The target is a DUF2487 domain-containing protein from Bacillaceae, and the sequence used may represent a single domain of it.

Target sequence: MQWNKQDLGQYLTAEEYIDTLLIPLVPISLATGEDMVKGAGQMETTNIFVKEMEKQYKGRIFLLPIYSYLSSPDLEAEAVRLNKWVENACQRPFRHVFFFTFDHQWKKQERLLSGNLLWLPSIKADDIQSKETKAVVNDQVSQLTELIKSYW

Starting binder, a 65-residue minibinder: SELEREIAELEAEVERLKAAGGPEAAEMVEEGEVALEEAKSSPHPKHGKIYLNFYRNYLALRARQ

Predicted structure:
Amino acid sequence: MQWNKQDLGQYLTAEEYIDTLLIPLVPISLATGEDMVKGAGQMETTNIFVKEMEKQYKGRIFLLPIYSYLSSPDLEAEAVRLNKWVENACQRPFRHVFFFTFDHQWKKQERLLSGNLLWLPSIKADDIQSKETKAVVNDQVSQLTELIKSYW
Amino acid sequence: SELEREIAELEAEVERLKAAGGPEAAEMVEEGEVALEEAKSSPHPKHGKIYLNFYRNYLALRARQ
């Protein structure tokens, strides 16, 4: 299920079956033009991964829109906000909460999050276009869903 | 164990990257150290192997540059 009116209509009829919340996390920096292009590429790659993860487990994963935040060496404030989102989500019958990110700063501060962090090393956006890169991405998505499945 | 062997191989690769130096190598070292720590600390050997595979794929994609 994704965040749109059509999917929400289906979700609200079968909430108990869609028990896994997936929250993508993407940092933004406006410090330089290079940082802006790199961050936009990371957002595009993140969308590819999380949409494919949701597609592989259609009917169990609820994918939220990307949570965007200012790139920082300290994400404590963002963790506080994300944990409030998790508290709000507890009003629904979610059993599992996952965060997905390429931002290794979240891996360093993982214990601040009220959920399970799925982290990957960063992939350049221009690498995502080749056939060989798509095969690697599909394999990585399969391994990410194996991680999620181990909590079920 | 196979996981311990795989960890040792990637630790050696990270050490080669540290020795090579430069901003690109430093970035790859940082990503590798995160992946290796996750693999070592994971209570599930299958999870550890998955994180090592993520780093191997990352290195392979970087080598195409």

The site comprises a target strand and loop running from Leu117 to Lys124, flanked by a helix bearing His104 and Lys107 and by a helical stretch from Glu132 to Tyr151. The binder meets it with its second and third helices. Residue numbers above 65 always belong to the target. No binder described here has been made or tested, and all structures and binding effects are computed.

## Design 1: Phe54Trp

Binder Phe54, on helix 3, rests against target Leu120, Gln140, Gln143, Leu144 and Leu147. In our computational screen, Phe54Trp is predicted to weaken binding relative to the starting design. The mutant cannot be placed reliably on the target, so its contacts are unknown. The larger indole may fit poorly in this enclosed space. The starting design remains the current lead.

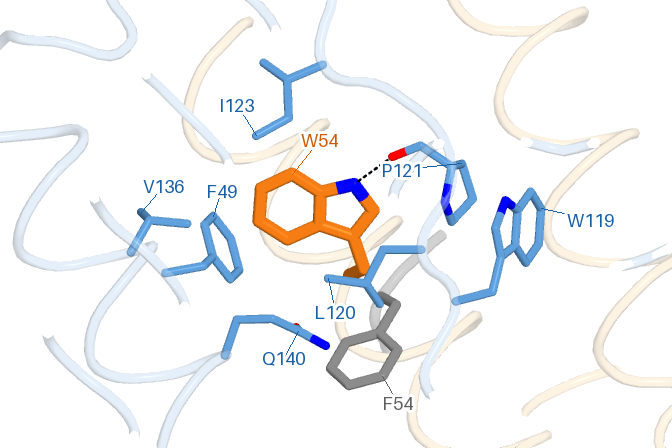
Phe54Trp near target Leu120, Pro121 and Gln140, with the old side chain in gray, the new one in orange and target residues in blue. Here and below, any dashes link polar atoms that lie close in one sampled model; the text goes by what most predictions agree on, which may be fewer bonds.

## Design 2: Val34Ile

Binder Val34, on helix 2, touches target Lys107 and Trp119. Under Val34Ile, the predicted affinity moves upward. Isoleucine keeps both contacts and also reaches His104 and Lys108, while binder Arg64 gains a salt bridge to Glu132. The extra carbon probably improves the fit against the target helix in this version of the binder. This design becomes the current lead.

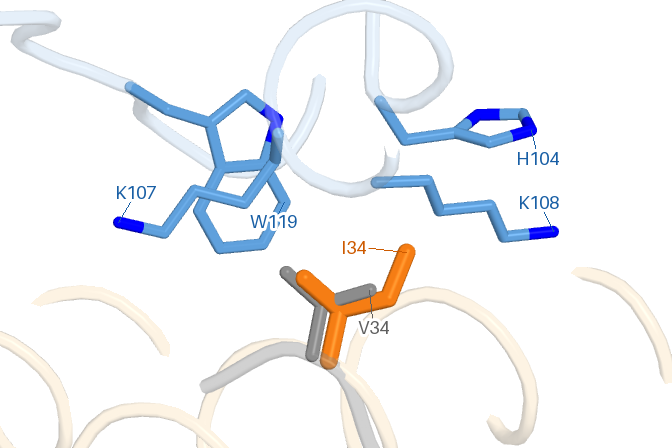
Val34Ile among target His104, Lys107, Lys108 and Trp119.

## Design 3: His47Trp and Ile50Asn

On helix 3, binder His47 touches target Leu147 and hydrogen bonds to Ser150, while Ile50 lies against Gln143 and Leu147. Against the target, the double mutant is predicted to perform worse than the current lead. Trp47 contacts Leu118, Leu147 and Tyr151 but gives up Ser150. Asn50 hydrogen bonds to Gln143, and binder Tyr51 loses Leu147. The missing serine bond or the polar amide beside Leu147 could be responsible. Neither mutation is kept.

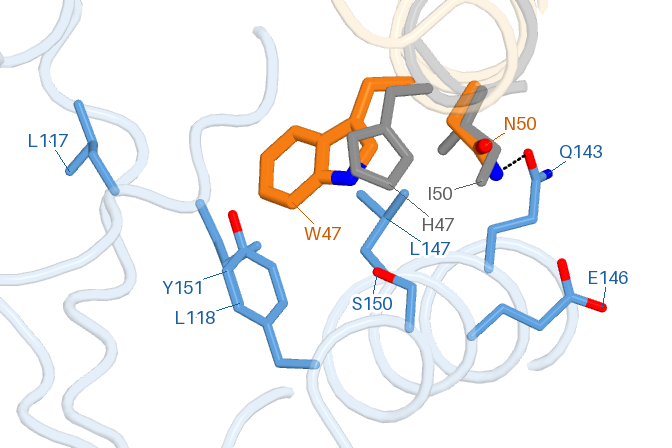
His47Trp and Ile50Asn near target Leu118, Gln143, Leu147, Ser150 and Tyr151.

## Design 4: Glu31Ile and Tyr58Ala

Binder Glu31, on helix 2, touches target Pro121 and hydrogen bonds to the Ser122 backbone. Tyr58, on helix 3, covers the same two residues. Glu31Ile with Tyr58Ala is expected to lower affinity for the target. Ile31 meets Trp119 and Pro121 but cannot make the hydrogen bond, and Ala58 only grazes the loop. Losing both a polar anchor and an aromatic cover plausibly loosens the hold here. The current lead stands.

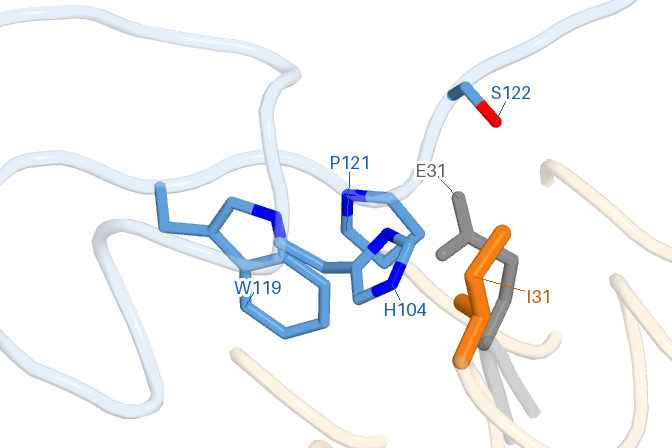
Glu31Ile beside target Trp119, Pro121 and Ser122.

## Design 5: Glu38Met and Asn57Gln

Binder Glu38, on helix 2, forms a salt bridge with target Lys107 but sits near the similarly charged Glu110. Asn57, on helix 3, touches Val136 and Gln140. The short version for this pair: likely better binding. Met38 lies against Lys107 and Trp119, while Gln57 keeps its contacts and adds hydrogen bonds to Asp139 and Gln140. Binder Ser41 also bonds to Lys107. Relief of repulsion, new nonpolar contact and the longer amide may together outweigh lost contacts, including the salt bridge. Both mutations are carried forward.

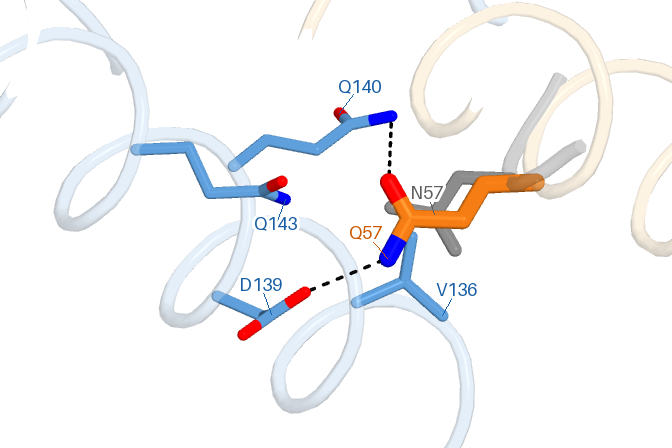
Asn57Gln beside target Val136, Asp139, Gln140 and Gln143.

## Design 6: Ala35Met and Tyr55Lys

Binder Ala35, on helix 2, sits against target Trp119, and Tyr55, on helix 3, just brushes Pro121. Our screen predicts that the two mutations together weaken binding greatly. Met35 touches Trp119 and Pro121, while Lys55 finds no lasting partner. Binder Tyr51 loses Trp119 and Ile50 loses Gln143, suggesting that the longer methionine displaces its neighbors, although the lysine may also contribute. Both are discarded.

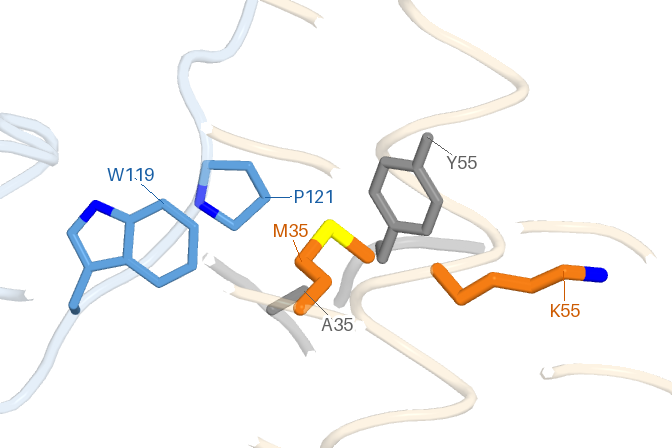
Ala35Met and Tyr55Lys near target Trp119 and Pro121.

## Design 7: Glu31Met, Tyr58Thr and Arg64Leu

Binder Glu31 and Tyr58 both touch target Pro121, with Tyr58 also reaching Ser122. Arg64, at the end of helix 3, pairs with Glu132. Under these three mutations, the modelled affinity falls sharply. Met31 spreads over Trp119, Pro121 and Ser122, Thr58 meets Pro121 and Ile123, and Leu64 touches Glu132 without a salt bridge. Binder Ala35 and Tyr51 both lose Trp119, so disturbed packing around that ring is a possible cause. The current lead is unchanged.

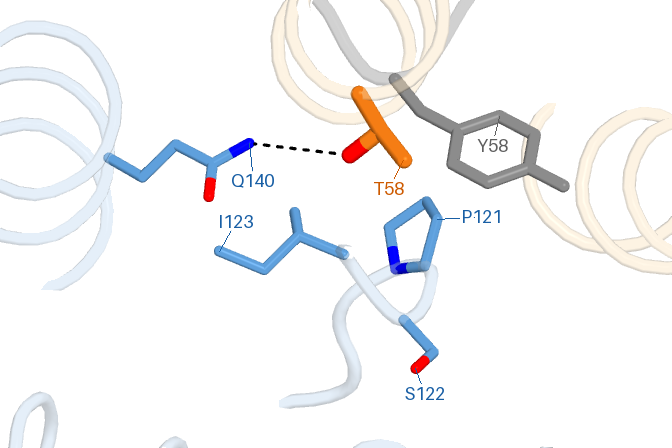
Tyr58Thr near target Pro121, Ser122 and Ile123.

## Design 8: Ala35Asp

The methyl group of binder Ala35 lies against target Trp119. The Ala35Asp form is predicted to perform far worse than the current lead. No dependable bound arrangement emerges. Aspartate would press a larger, charged group against the indole, probably at a cost in both crowding and lost hydration. Alanine stays.

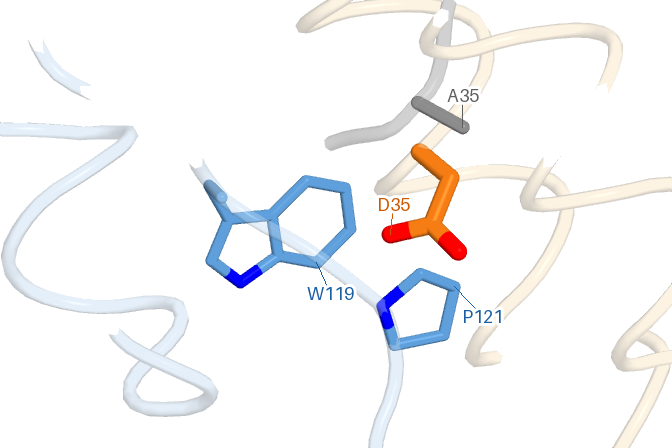
Ala35Asp beside target Trp119 and Pro121.

## Design 9: Glu30Ile and Glu37Ala

On helix 2, binder Glu30 touches and hydrogen bonds to target His104, while Glu37 makes only glancing contact with Lys107. Glu30Ile with Glu37Ala is expected to raise affinity for the target. Ile30 rests on His104 without the hydrogen bond, and Ala37 settles against Lys107. Binder Ile34 regains Lys107, and Met38 reaches Leu117. Nonpolar contact with the histidine ring and the lysine's carbon chain seems to serve better than the two acids, though their shares cannot be separated. This design becomes the current lead.

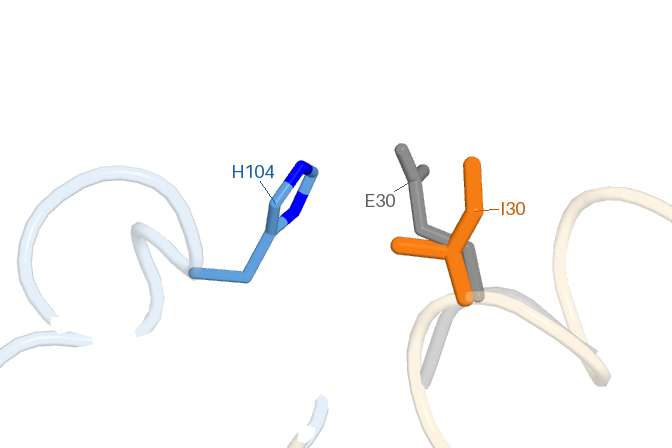
Glu30Ile beside target His104.

## Design 10: Ser41Asp and Phe54Trp

Binder Ser41, on helix 2, hydrogen bonds to target Lys107, and Phe54 now touches Leu120, Pro121, Gln140, Gln143 and Leu144. In short, this pair likely means worse binding. Asp41 forms a salt bridge with Lys107 but brings its charge near Glu110. Trp54 hydrogen bonds to Gln143 and loses Pro121. Tryptophan is also unfavorable alone in design 1, so it may account for the decline without any penalty from the aspartate. Neither is retained.

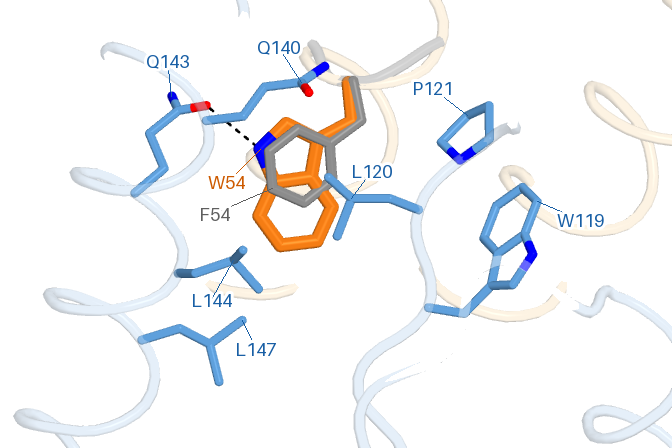
Phe54Trp among target Leu120, Pro121, Gln140, Gln143 and Leu144.

## Design 11: Ala35Leu, Gln57Leu and Gln65Leu

Binder Ala35 touches target Trp119, Gln57 hydrogen bonds to Asp139 and Gln140, and the terminal Gln65 bonds to Asp127. In the computational screen, the three leucines are predicted to weaken binding severely. The model gives no trustworthy complex. Leucine side chains cannot make the glutamines' hydrogen bonds, and added bulk at position 35 again may crowd Trp119. The current lead stands.

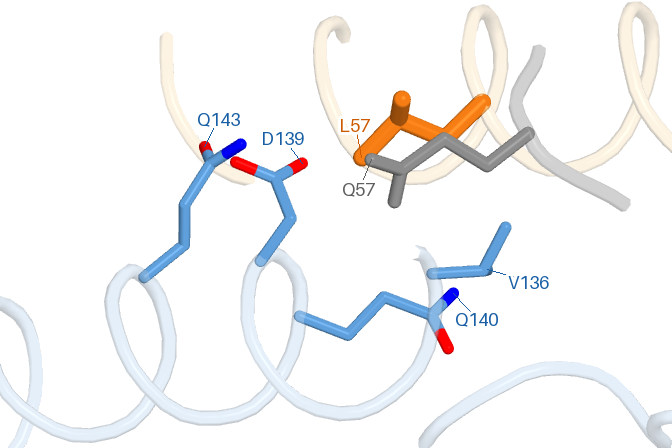
Gln57Leu near target Val136, Asp139, Gln140 and Gln143.

## Design 12: Glu15Ala

Binder Glu15, on helix 1, has no persistent contact with the target. Under Glu15Ala, the predicted affinity stays about where it is. Alanine makes no contact either, and a new hydrogen bond from binder Ser41 to target Glu110 brings no evident benefit. The position is probably too remote to matter, and the mutation is not adopted.

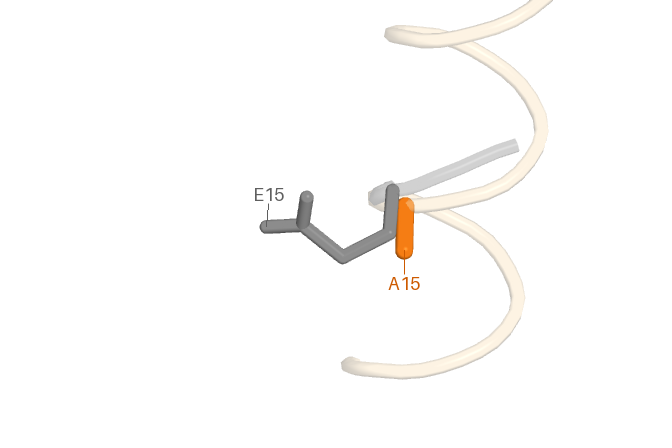
Glu15Ala, with no target residue close enough to be drawn.

## Design 13: Ala26Asp

Binder Ala26, early in helix 2, does not steadily touch the target. The Ala26Asp form is computed to perform roughly on a par with the current lead. Aspartate also finds no partner. Unlike at position 35, the charge can presumably remain in water. The current lead keeps its alanine.

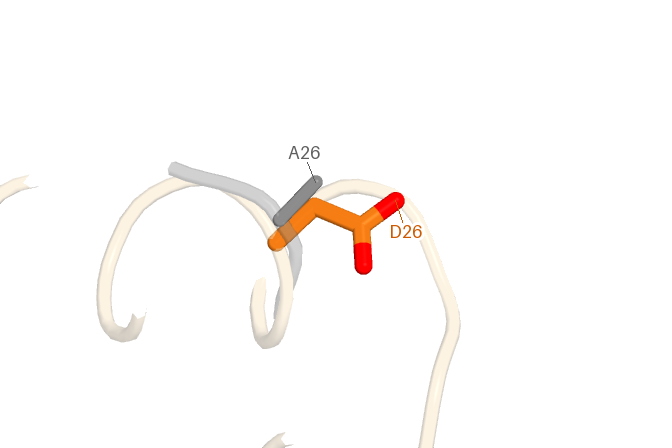
Ala26Asp, with no target residue near enough to appear.

## Design 14: Glu31Lys, Lys46Ser and Tyr55Asn

Binder Glu31 hydrogen bonds to the backbone of target Ser122, Lys46 on helix 3 pairs with Glu146, and Tyr55 skims Pro121. These mutations are expected to lower affinity substantially. The binder's placement becomes too uncertain to assign contacts. Lysine cannot accept a backbone hydrogen bond as glutamate can, and serine cannot form a salt bridge, so either change, or loss of the tyrosine ring, could contribute. None is kept.

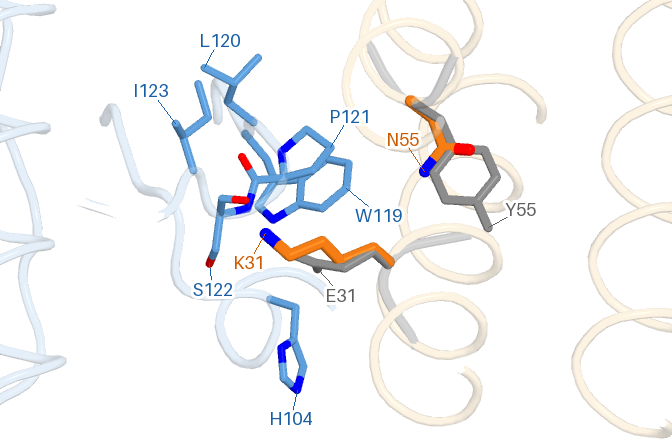
Glu31Lys and Tyr55Asn, laid onto the earlier design's pose, near target Trp119, Pro121 and Ser122.

## Design 15: Ile34Thr, His44Lys and His47Asn

Binder Ile34 touches target His104, Lys107 and Trp119. His44, in the loop before helix 3, has no regular partner, and His47 contacts Leu147, Ser150 and Tyr151. The short version for this trio: likely better binding. Lys44 adds a hydrogen bond to the Ser150 backbone, while Asn47 keeps Leu147 and the existing Ser150 bond. Thr34, branched like valine and isoleucine, retains His104 and Trp119. The second bond to Ser150 is a plausible source of the gain, and the threonine may simply be tolerated. All three enter the current lead.

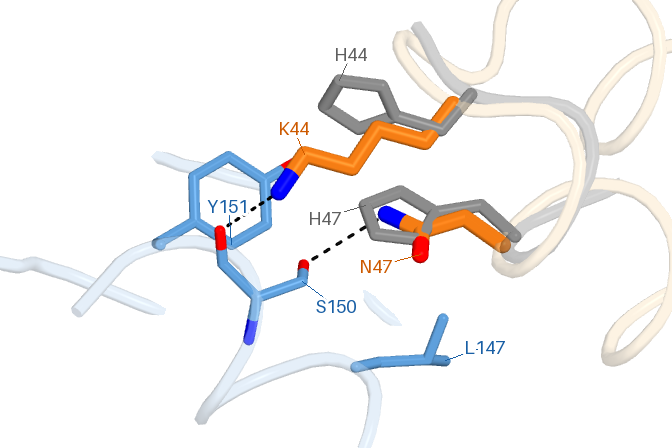
His47Asn and His44Lys near target Leu147, Ser150 and Tyr151.

## Design 16: Tyr55Asn and Tyr58Ala

Binder Tyr58 rests on target Pro121, which Tyr55 only brushes. Our screen predicts weaker binding when both are replaced. Ala58 still touches Pro121 and Asn55 remains marginal, but binder Gln65 loses its bond to Asp127 and Gln57 no longer lies against Gln140. Smaller side chains probably cover the proline less well, and a new salt bridge from binder Glu27 to Lys124 does not appear to compensate. Both tyrosines stay.

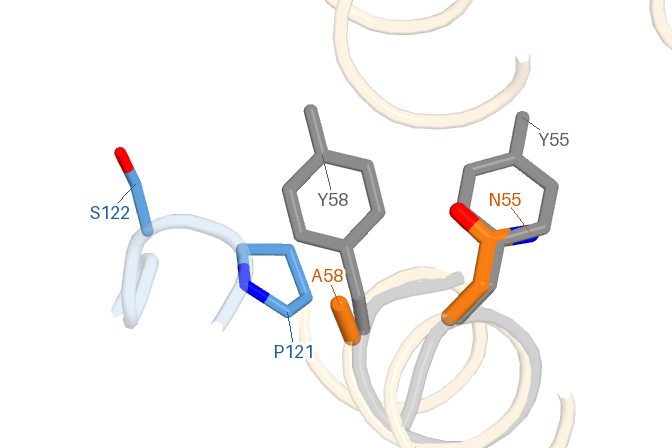
Tyr58Ala and Tyr55Asn beside target Pro121 and Ser122.

## Design 17: Ile50Val, Tyr51Arg and Arg64Tyr

Binder Ile50 touches target Gln143 and Leu147, and Arg64 touches Glu132. Tyr51, on helix 3, lies against Trp119 and Leu147 and hydrogen bonds to the Leu117 backbone. Under the three mutations, the predicted affinity drops steeply. Val50 keeps its partners, but Tyr64 has none, and Arg51 preserves only the hydrogen bond. Replacing an aromatic ring with a charge between Trp119 and Leu147 is a likely cause, though it is not tested alone. The current lead is unchanged.

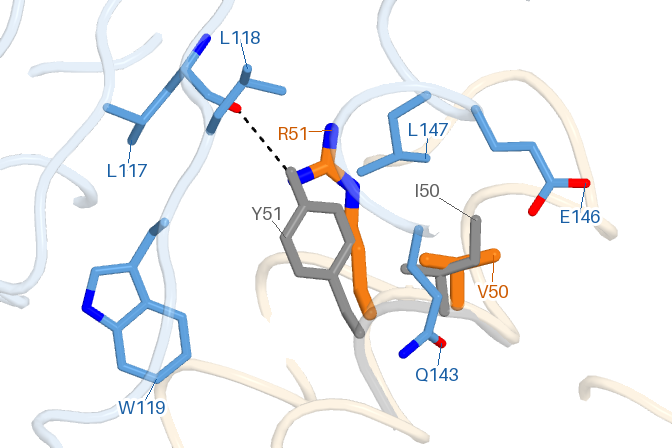
Tyr51Arg and Ile50Val near target Leu117, Trp119, Gln143 and Leu147.

## Design 18: Phe54Leu

Binder Phe54 contacts target Leu120, Pro121, Gln140, Gln143 and Leu144. The Phe54Leu form is predicted to perform about as well as the current lead. Leucine keeps Leu120 and both glutamines while losing Pro121 and Leu144. Together with the tryptophan results, this suggests that the pocket suits a medium-sized hydrophobic group, which need not be aromatic. Phenylalanine is retained.

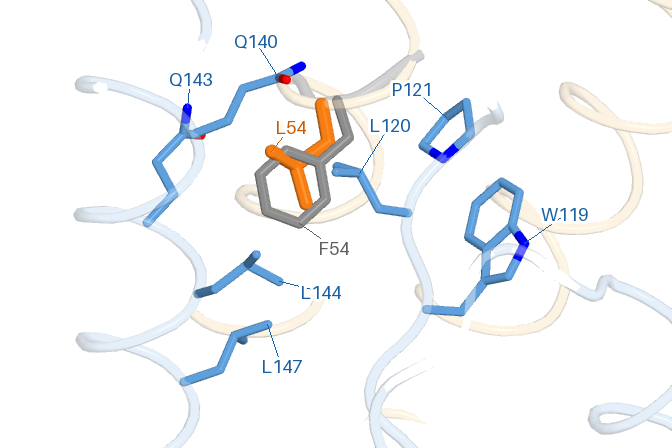
Phe54Leu among target Leu120, Pro121, Gln140, Gln143 and Leu144.

## The final design

The best design overall is design 15, which has a confidently modelled interface and is predicted to bind far better than the starting binder. It carries Glu30Ile, Val34Thr, Glu37Ala, Glu38Met, His44Lys, His47Asn and Asn57Gln.

Final sequence: SELEREIAELEAEVERLKAAGGPEAAEMVIEGETALAMAKSSPKPKNGKIYLNFYRQYLALRARQ

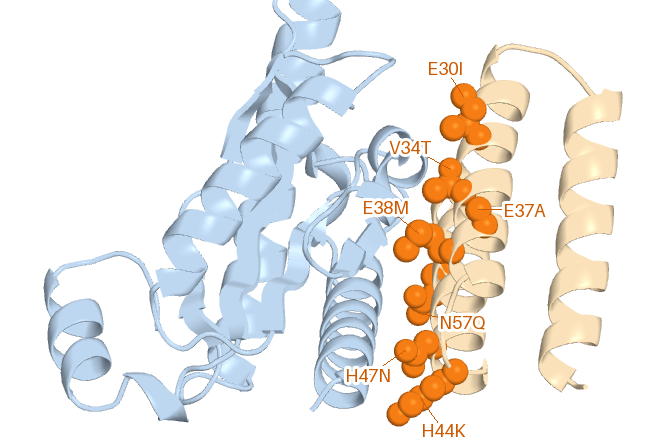
The whole final complex, with the target in pale blue, the binder in pale orange and side chains that differ from the start as orange spheres.

## What the target wants from a binder

The predictions favor a close, largely nonpolar fit around target Trp119, Leu120, Pro121 and Leu147. In the binder, this means alanine at 35, methionine at 38, isoleucine at 50, tyrosine at 51 and 58, and phenylalanine or leucine at 54. Facing target His104 and Lys107, they favor uncharged residues: isoleucine at 30, a branched side chain at 34 and alanine at 37.

Around this core, the favored designs place hydrogen-bonding groups. Binder Glu31 reaches the target's Ser122 backbone, Ser41 meets Lys107, Lys44 and Asn47 share Ser150, and Gln57 engages Asp139 and Gln140. Binder positions 15 and 26 lie outside the interface and appear tolerant.

The predictions argue most directly against aspartate at 35 and tryptophan at 54. Larger residues at 35, replacement of Glu31 or Tyr55, smaller residues at 58 and arginine at 51 also accompany weaker predicted binding. These last changes occur only in combinations, so their individual costs remain uncertain.